Editing a nanobody against a Microbacteriaceae oxidoreductase

Our target is an oxidoreductase FAD/NAD(P)-binding domain-containing protein from Microbacteriaceae.

Target sequence: MQLIAGGSGVVPLLAMARARAVADSAAPFRLLCSTRSPDDAMYADEISRLPPAAFTVSWVYTRQPPPGWPRTAGRVTDAELAQLCWPPAERPAVFVCGPTSFVEAVADALVRIGHEPARIRTERFGGSS

Starting nanobody, numbered sequentially along the chain: QVQLVESGGGLVQTGGSLRLSCAASGRTFFLQVVGWFRQAPGKEREFVSSILLVTDGTFYANSVKGRFTISRDNAKNTVYLQMNSLKAEDTAVYYCAARNSDYPPFDKEEYYDYWGQGTQVTVSS

Modelled complex:
């Protein structure tokens, strides 16, 4: 399963991760979190404690990356999605949650990479982006 | 799971060089960070260097900056530690470690989930 969060979009996806963490399942999860900076990272401590045998976690930063971070701040790129997410050949169920602009950009990028549109679920949060 | 195997340790004179390798096998697709730690006899294990596997970001302990270089081979699931200008205080068992999250910090051993068995580096006069 592939979870992709923009800002506060992490909240509903973390509920799914918590359910997986206590489930009697071997299903591997990948979580990609987009945030403005480490100081804005919601639930980072809990996310860092997710079972490592079941979860892989990646962070991208849109405004202020951590000191020494090798990439310029910005939206997640197609290259980053391809490198950090399950490849399309694995046919993952994909959940994308966040501001409308984030969800639309990520969903379009995933289809460009080769993910099946029918396997991509989106949840948009209004107000802030 | 993931297995990490260090190699390249040995005996070297002060001022010499060694290159350590950390070969990863198993479910390596999940790895985000590889780090090197070292433990001298009678001391606590300490951070040496780490590399972010997607972005190639690198981090160094102050005691090794400018002398040690961490790198990786994209094709081989292998991380290297090039150690130049070696000193007696570099004598230690060197451990490769890996983790599935790229959330900082990268210099704390408690955040690393997988560990190698270690390789001995001895620097003599």
């Amino acid at each position: 399963m592939q979870l992709i969060a923009g800002g506060s979009g992490v909240v509903p996806l973390l509920a799914m991760a918590r359910a997986r963490a206590v489930a009697d399942s071997a299903a591997p999860f990948r979580l990609l979190c987009s945030t403005r900076s480490p100081d804005d990272a919601m639930y980072a401590d809990e996310i860092s404690r997710l079972p490592p045998a079941a979860f892989t976690v990646s962070w991208v930063y849109t405004r202020q990356p951590p000191p020494g971070w090798p990439r310029t701040a910005g939206r997640v790129t197609d290259a980053e999605l391809a490198q950090l997410c399950w490849p399309p050949a694995e046919r993952p169920a994909v959940f994308v949650c966040g501001p409308t602009s984030f969800v639309e950009a990520v969903a379009d990028a995933l289809v460009r990479i080769g993910h099946e549109p029918a396997r991509i679920r989106t949840e948009r949060f209004g107000g802030s982006s | 799971q993931v297995q990490l195997v260090e190699s390249g340790g040995g005996l070297v004179q002060t001022g010499g060089s060694l290159r350590l390798s950390c070969a990863a096998s198993g479910r390596t697709f999940f790895l985000q960070v590889v780090g090197w730690f070292r433990q001298a006899p009678g001391k606590e294990r300490e951070f040496v260097s780490s590399i972010l596997l997607v972005t190639d970001g690198t981090f160094y302990a102050n005691s090794v900056k400018g002398r040690f270089t961490i790198s990786r081979d994209n094709a081989k699931n292998t991380v290297y530690l090039q150690m130049n200008s070696l000193k007696a205080e570099d004598t230690a068992v060197y451990y490769c470690a890996a983790r599935n999250s790229d959330y900082p910090p990268f210099d704390k051993e408690e955040y690393y989930d997988y560990w190698g068995q270690g390789t001995q580096v001895t620097v003599s006069s």

Every structure and every effect on binding here is a computed prediction, with nothing measured at the bench.

1. We begin by changing the nanobody's valine 54 to leucine in CDR2 and tyrosine 103 to isoleucine in CDR3. The predicted loss is large. In the parent sequence, our best design so far, Val54 rests against target Gln83 and Leu84, and Tyr103 against target Ala41, Ala44 and Trp59. The candidate cannot be placed reliably, and we drop both edits without knowing which is responsible.

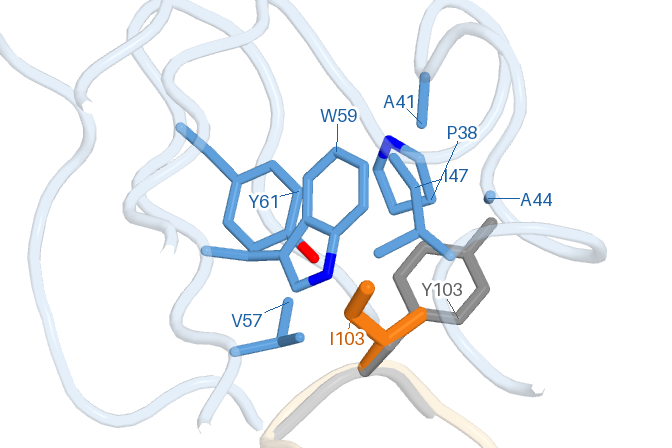
Tyrosine 103 to isoleucine, laid onto the parent's pose, with the old side chain gray, the new one orange and target residues, including Ala41, Ala44 and Trp59, blue. Throughout, dashed lines are the polar contacts of just the one model drawn; the description keeps to bonds found in a majority of the models.

2. In CDR1, we take phenylalanine 29 to serine and glutamine 32 to arginine. Predicted affinity is about the same. Ser29 gives up contact with target Trp86. Arg32 keeps the hydrogen bond to target Ser58 and adds one to the backbone of Leu84, but sits near the target's likewise positive Arg30. These effects may cancel, and the parent sequence stays.

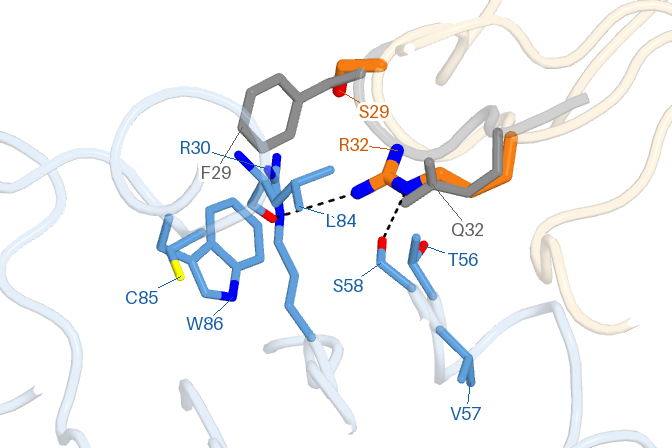
Glutamine 32 to arginine and phenylalanine 29 to serine, near target Arg30, Ser58, Leu84 and Trp86.

3. Changing aspartate 113 to histidine in CDR3 brings no predicted gain or loss. Both side chains lie against target Pro52, which offers no charge to pair with. We keep aspartate.

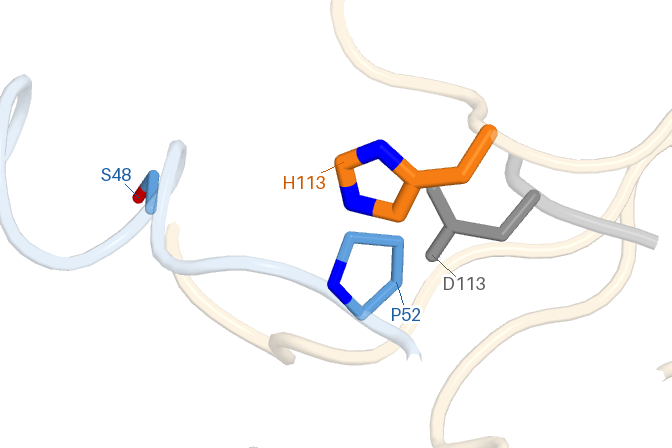
Aspartate 113 to histidine, beside target Ser48 and Pro52.

4. Glycine 57 to tyrosine, in CDR2, is predicted to destabilize the complex greatly. Gly57 only grazes target Pro70, and the candidate has no dependable pose to inspect. Perhaps the loop prefers glycine's small size or backbone freedom. Glycine stays.

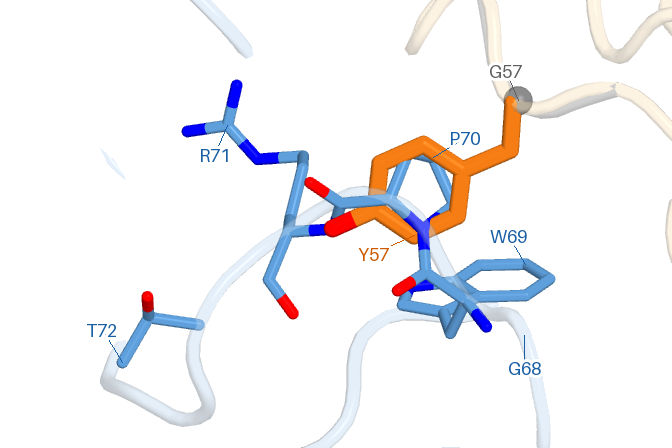
Glycine 57 to tyrosine, laid onto the parent's pose near target Gly68, Trp69 and Pro70.

5. With phenylalanine 59 to tyrosine, also in CDR2, predicted affinity hardly moves. The ring still meets target Gly68, and the added hydroxyl hydrogen-bonds to that residue's backbone. This bond may merely replace one to water, and we leave the edit behind.

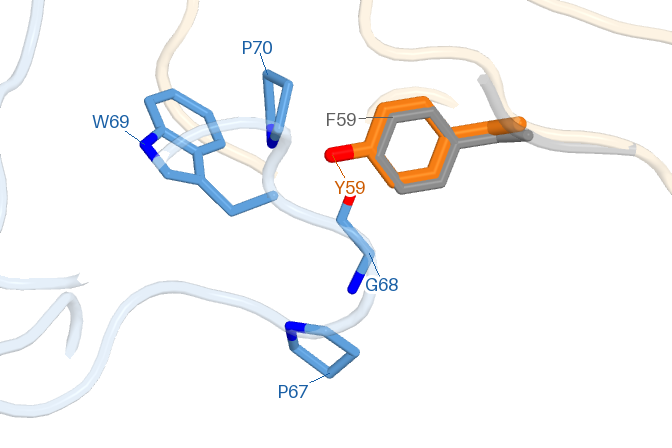
Phenylalanine 59 to tyrosine, beside target Pro67 through Pro70.

6. Next come threonine 55 to phenylalanine in CDR2 and serine 101 to asparagine in CDR3. Together they give a predicted gain. Thr55 touches target Pro70 and Arg71, while the larger ring also reaches the hydrophobic Trp69 and Leu84. Ser101 only brushes target Val57 and Trp59, whereas Asn101 settles against Val57 and hydrogen-bonds to Ser48 and Trp59. Either edit could supply the benefit, and both enter the parent sequence.

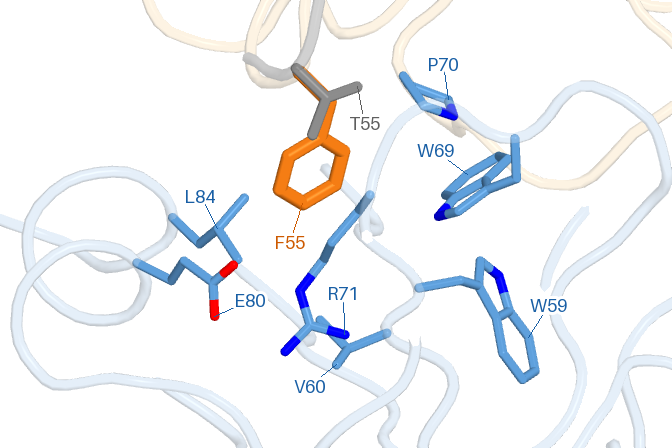
Threonine 55 to phenylalanine, among target Trp69, Pro70, Arg71 and Leu84.

7. We now change tyrosine 103 to valine, and predicted affinity is far lower. The ring that covers target Ala41, Ala44 and Trp59 is gone, and no trustworthy pose emerges. A short, branched side chain probably cannot span this patch, which also fits the earlier candidate carrying isoleucine. We discard the edit.

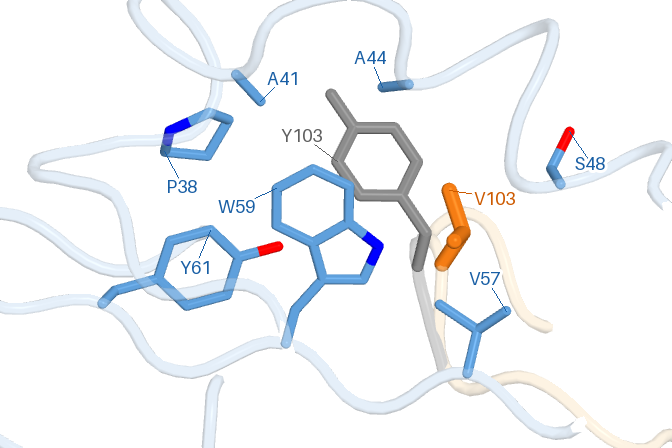
Tyrosine 103 to valine, with target Ala41, Ala44 and Trp59.

8. Taking the nanobody's phenylalanine 55 to glutamine is predicted to stabilize the complex. Gln55 lets go of target Pro70 and Arg71, holds on to Trp69 and Leu84, and hydrogen-bonds to the backbone of Trp59. Next door, binder Val54 gains a backbone hydrogen bond to target Gln83. The site seems to reward reach combined with a polar tip, and Gln55 joins the parent sequence.

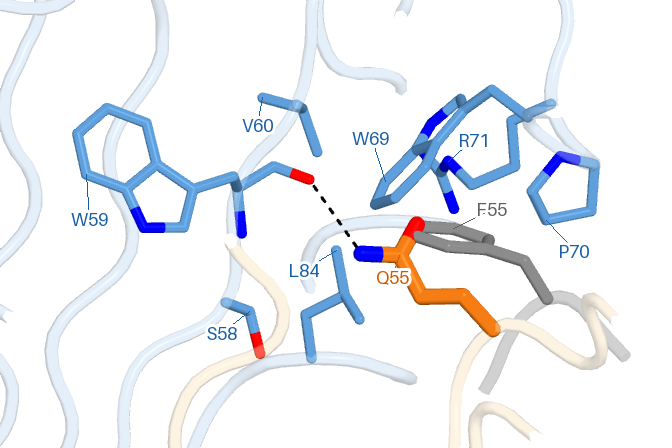
Phenylalanine 55 to glutamine, among target Trp59, Trp69 and Leu84.

9. This candidate pairs phenylalanine 30 to arginine in CDR1 with valine 54 to phenylalanine. The result is a large predicted loss. Phe30 spreads across target Pro28, Pro52, Ala53, Ala54 and Thr56. The arginine retains only the Ala53 part of that packing, although it hydrogen-bonds to the backbones of Pro52 and Ala53. Phe54 meets target Gln83 much as valine does. Lost hydrophobic cover is a plausible cause, but we cannot separate the edits and keep neither.

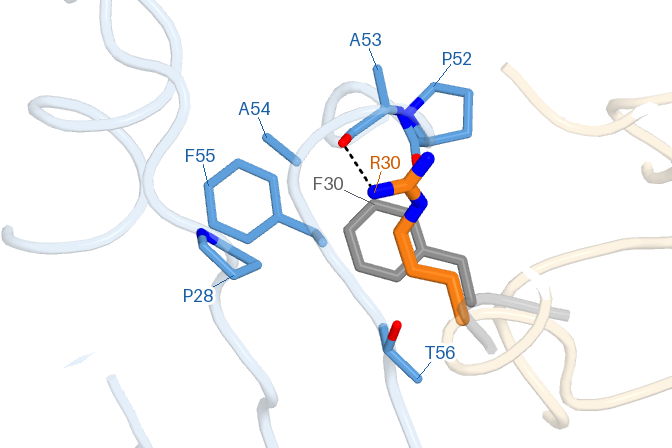
Phenylalanine 30 to arginine, near target Pro28, Pro52, Ala53 and Thr56.

10. For glutamine 32 to leucine, predicted affinity is much lower. Gln32 hydrogen-bonds to target Thr56 and Ser58, which leucine can only lean against. Binder Phe30 and Val54 also lose their backbone hydrogen bonds to the target, so leucine may be unsettling the wider fit. The parent sequence stands.

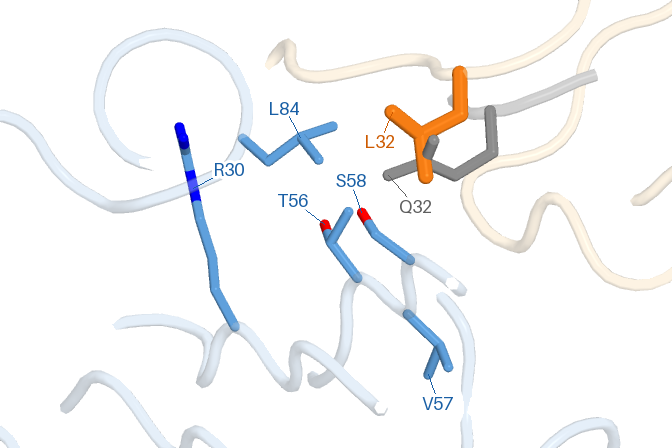
Glutamine 32 to leucine, facing target Thr56, Val57 and Ser58.

11. Here we change phenylalanine 30 to tyrosine and, in CDR2, leucine 52 to arginine. The pair is predicted to destabilize the complex severely. Tyr30 keeps target Pro28 and picks up Trp86, but leaves Pro52, Ala53 and Ala54. Leu52 lies against target Trp69 and Pro70, while Arg52 retains only Trp69. Both edits add polarity at largely nonpolar surfaces, so either could be costly. Neither goes forward.

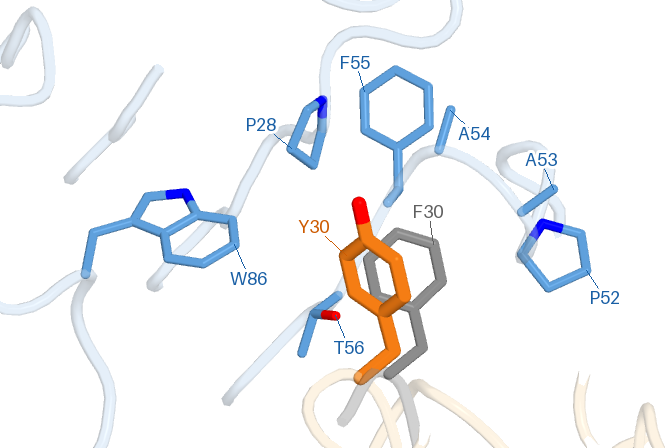
Phenylalanine 30 to tyrosine, with target Pro28, Ala53, Thr56 and Trp86.

12. Proline 104 to lysine, in CDR3, produces a large predicted loss. Pro104 sits against target Pro66, and with lysine the nanobody's placement becomes uncertain. Proline's rigid ring may hold the loop in shape as well as supplying a contact, and we retain it.

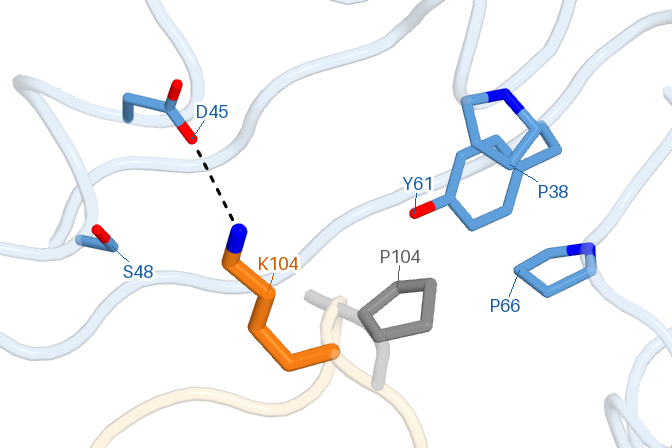
Proline 104 to lysine, near target Pro38, Tyr61 and Pro66.

13. When we change tyrosine 103 to phenylalanine, predicted affinity is higher. Removing the hydroxyl costs a hydrogen bond to the backbone of target Pro38, yet the ring still covers Pro38, Ala41, Ala44 and Trp59. The ring seems to be what matters, and the hydroxyl may not repay the cost of leaving water. Phe103 becomes part of the parent sequence.

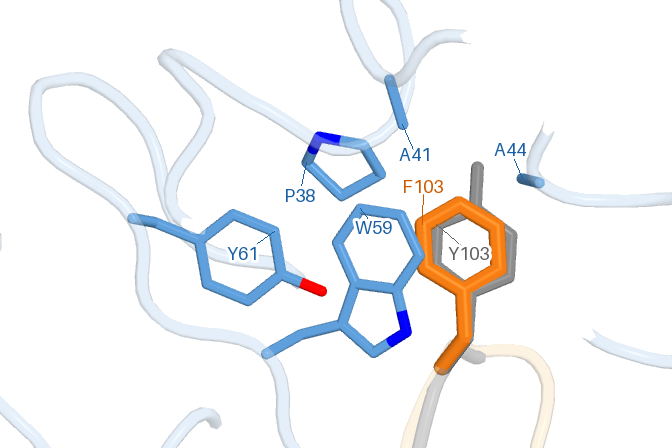
Tyrosine 103 to phenylalanine, against target Pro38, Ala41, Ala44 and Trp59.

14. We return to aspartate 113 to histidine on this newer parent sequence, and predicted affinity is essentially unchanged. Histidine preserves the contact with target Pro52, while neighboring binder Tyr114 loses its own. Aspartate remains.

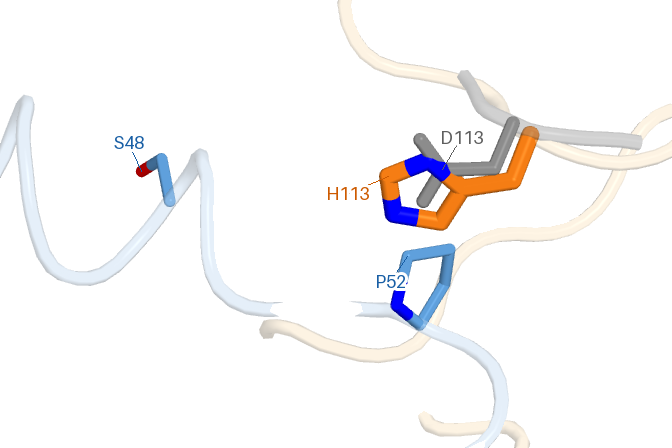
Aspartate 113 to histidine, with target Ser48 and Pro52.

15. Glutamine 32 to isoleucine is predicted to leave the complex about as stable. Ile32 touches target Thr56 but forfeits the hydrogen bonds to Thr56 and Ser58, and binder Phe30 and Asn100 lose hydrogen bonds too. So glutamine's bonds look dispensable, and the contacts do not explain why leucine fares so much worse. We stay with glutamine.

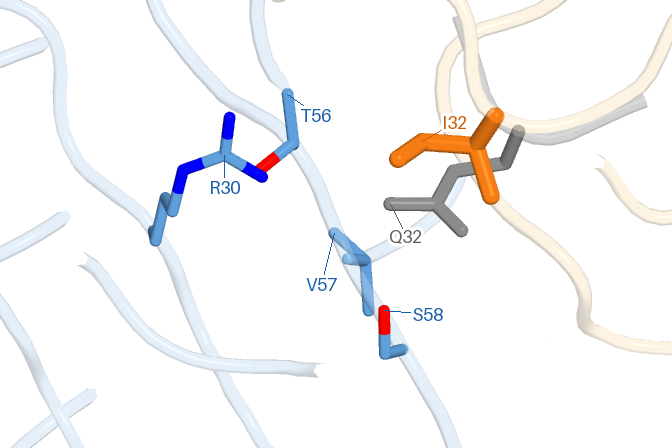
Glutamine 32 to isoleucine, facing target Thr56, Val57 and Ser58.

16. Combining glycine 57 to tyrosine with phenylalanine 59 to asparagine gives a predicted loss. Tyr57 lies along the target loop from Pro67 to Pro70 and hydrogen-bonds to the backbone of Pro67. However, Asn59 loses hold of target Gly68, and binder Leu52, Asn101 and Asp102 each give up a contact. The new ring may disturb its surroundings, or the missing one may matter. We take neither edit.

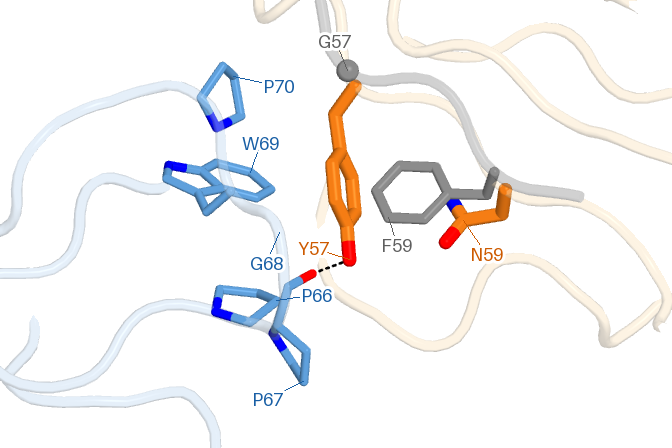
Glycine 57 to tyrosine and phenylalanine 59 to asparagine, along target Pro66 through Pro70.

The best design overall is candidate 13, a large predicted gain over the start. It carries threonine 55 to glutamine, serine 101 to asparagine and tyrosine 103 to phenylalanine.

Final sequence: QVQLVESGGGLVQTGGSLRLSCAASGRTFFLQVVGWFRQAPGKEREFVSSILLVQDGTFYANSVKGRFTISRDNAKNTVYLQMNSLKAEDTAVYYCAARNNDFPPFDKEEYYDYWGQGTQVTVSS

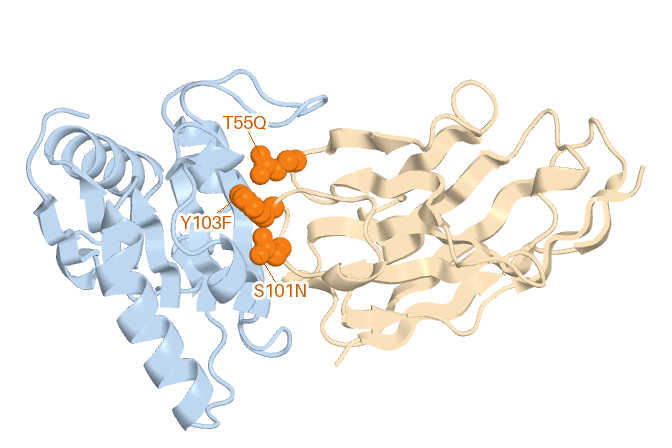
The whole final complex, with the target pale blue, the nanobody pale orange and the side chains that differ from the start as orange spheres.

So what does this target want? The predictions favor a CDR3 that runs along the target strand around Val57, with binder Asn100 and Asp102 pairing backbone to backbone. They favor an aromatic ring at binder position 103, preferably phenylalanine, over the nonpolar patch of target Pro38, Ala41, Ala44 and Trp59, followed by proline at 104. Hydrogen-bonding amides suit binder position 55 and apparently 101, though Asn101 is never tested alone. Hydrophobic side chains at binder positions 30, 52 and 54 look worth keeping, on the evidence of paired edits, as does a ring at 59. Position 32 accepts glutamine or isoleucine, and 113 aspartate or histidine.

The predictions argue against small branched side chains at 103, lysine at 104, leucine at 32 and tyrosine in place of Gly57, and more tentatively against added polarity at 30 and 52. Across these candidates, they favor preserving nonpolar cover more consistently than adding hydrogen bonds.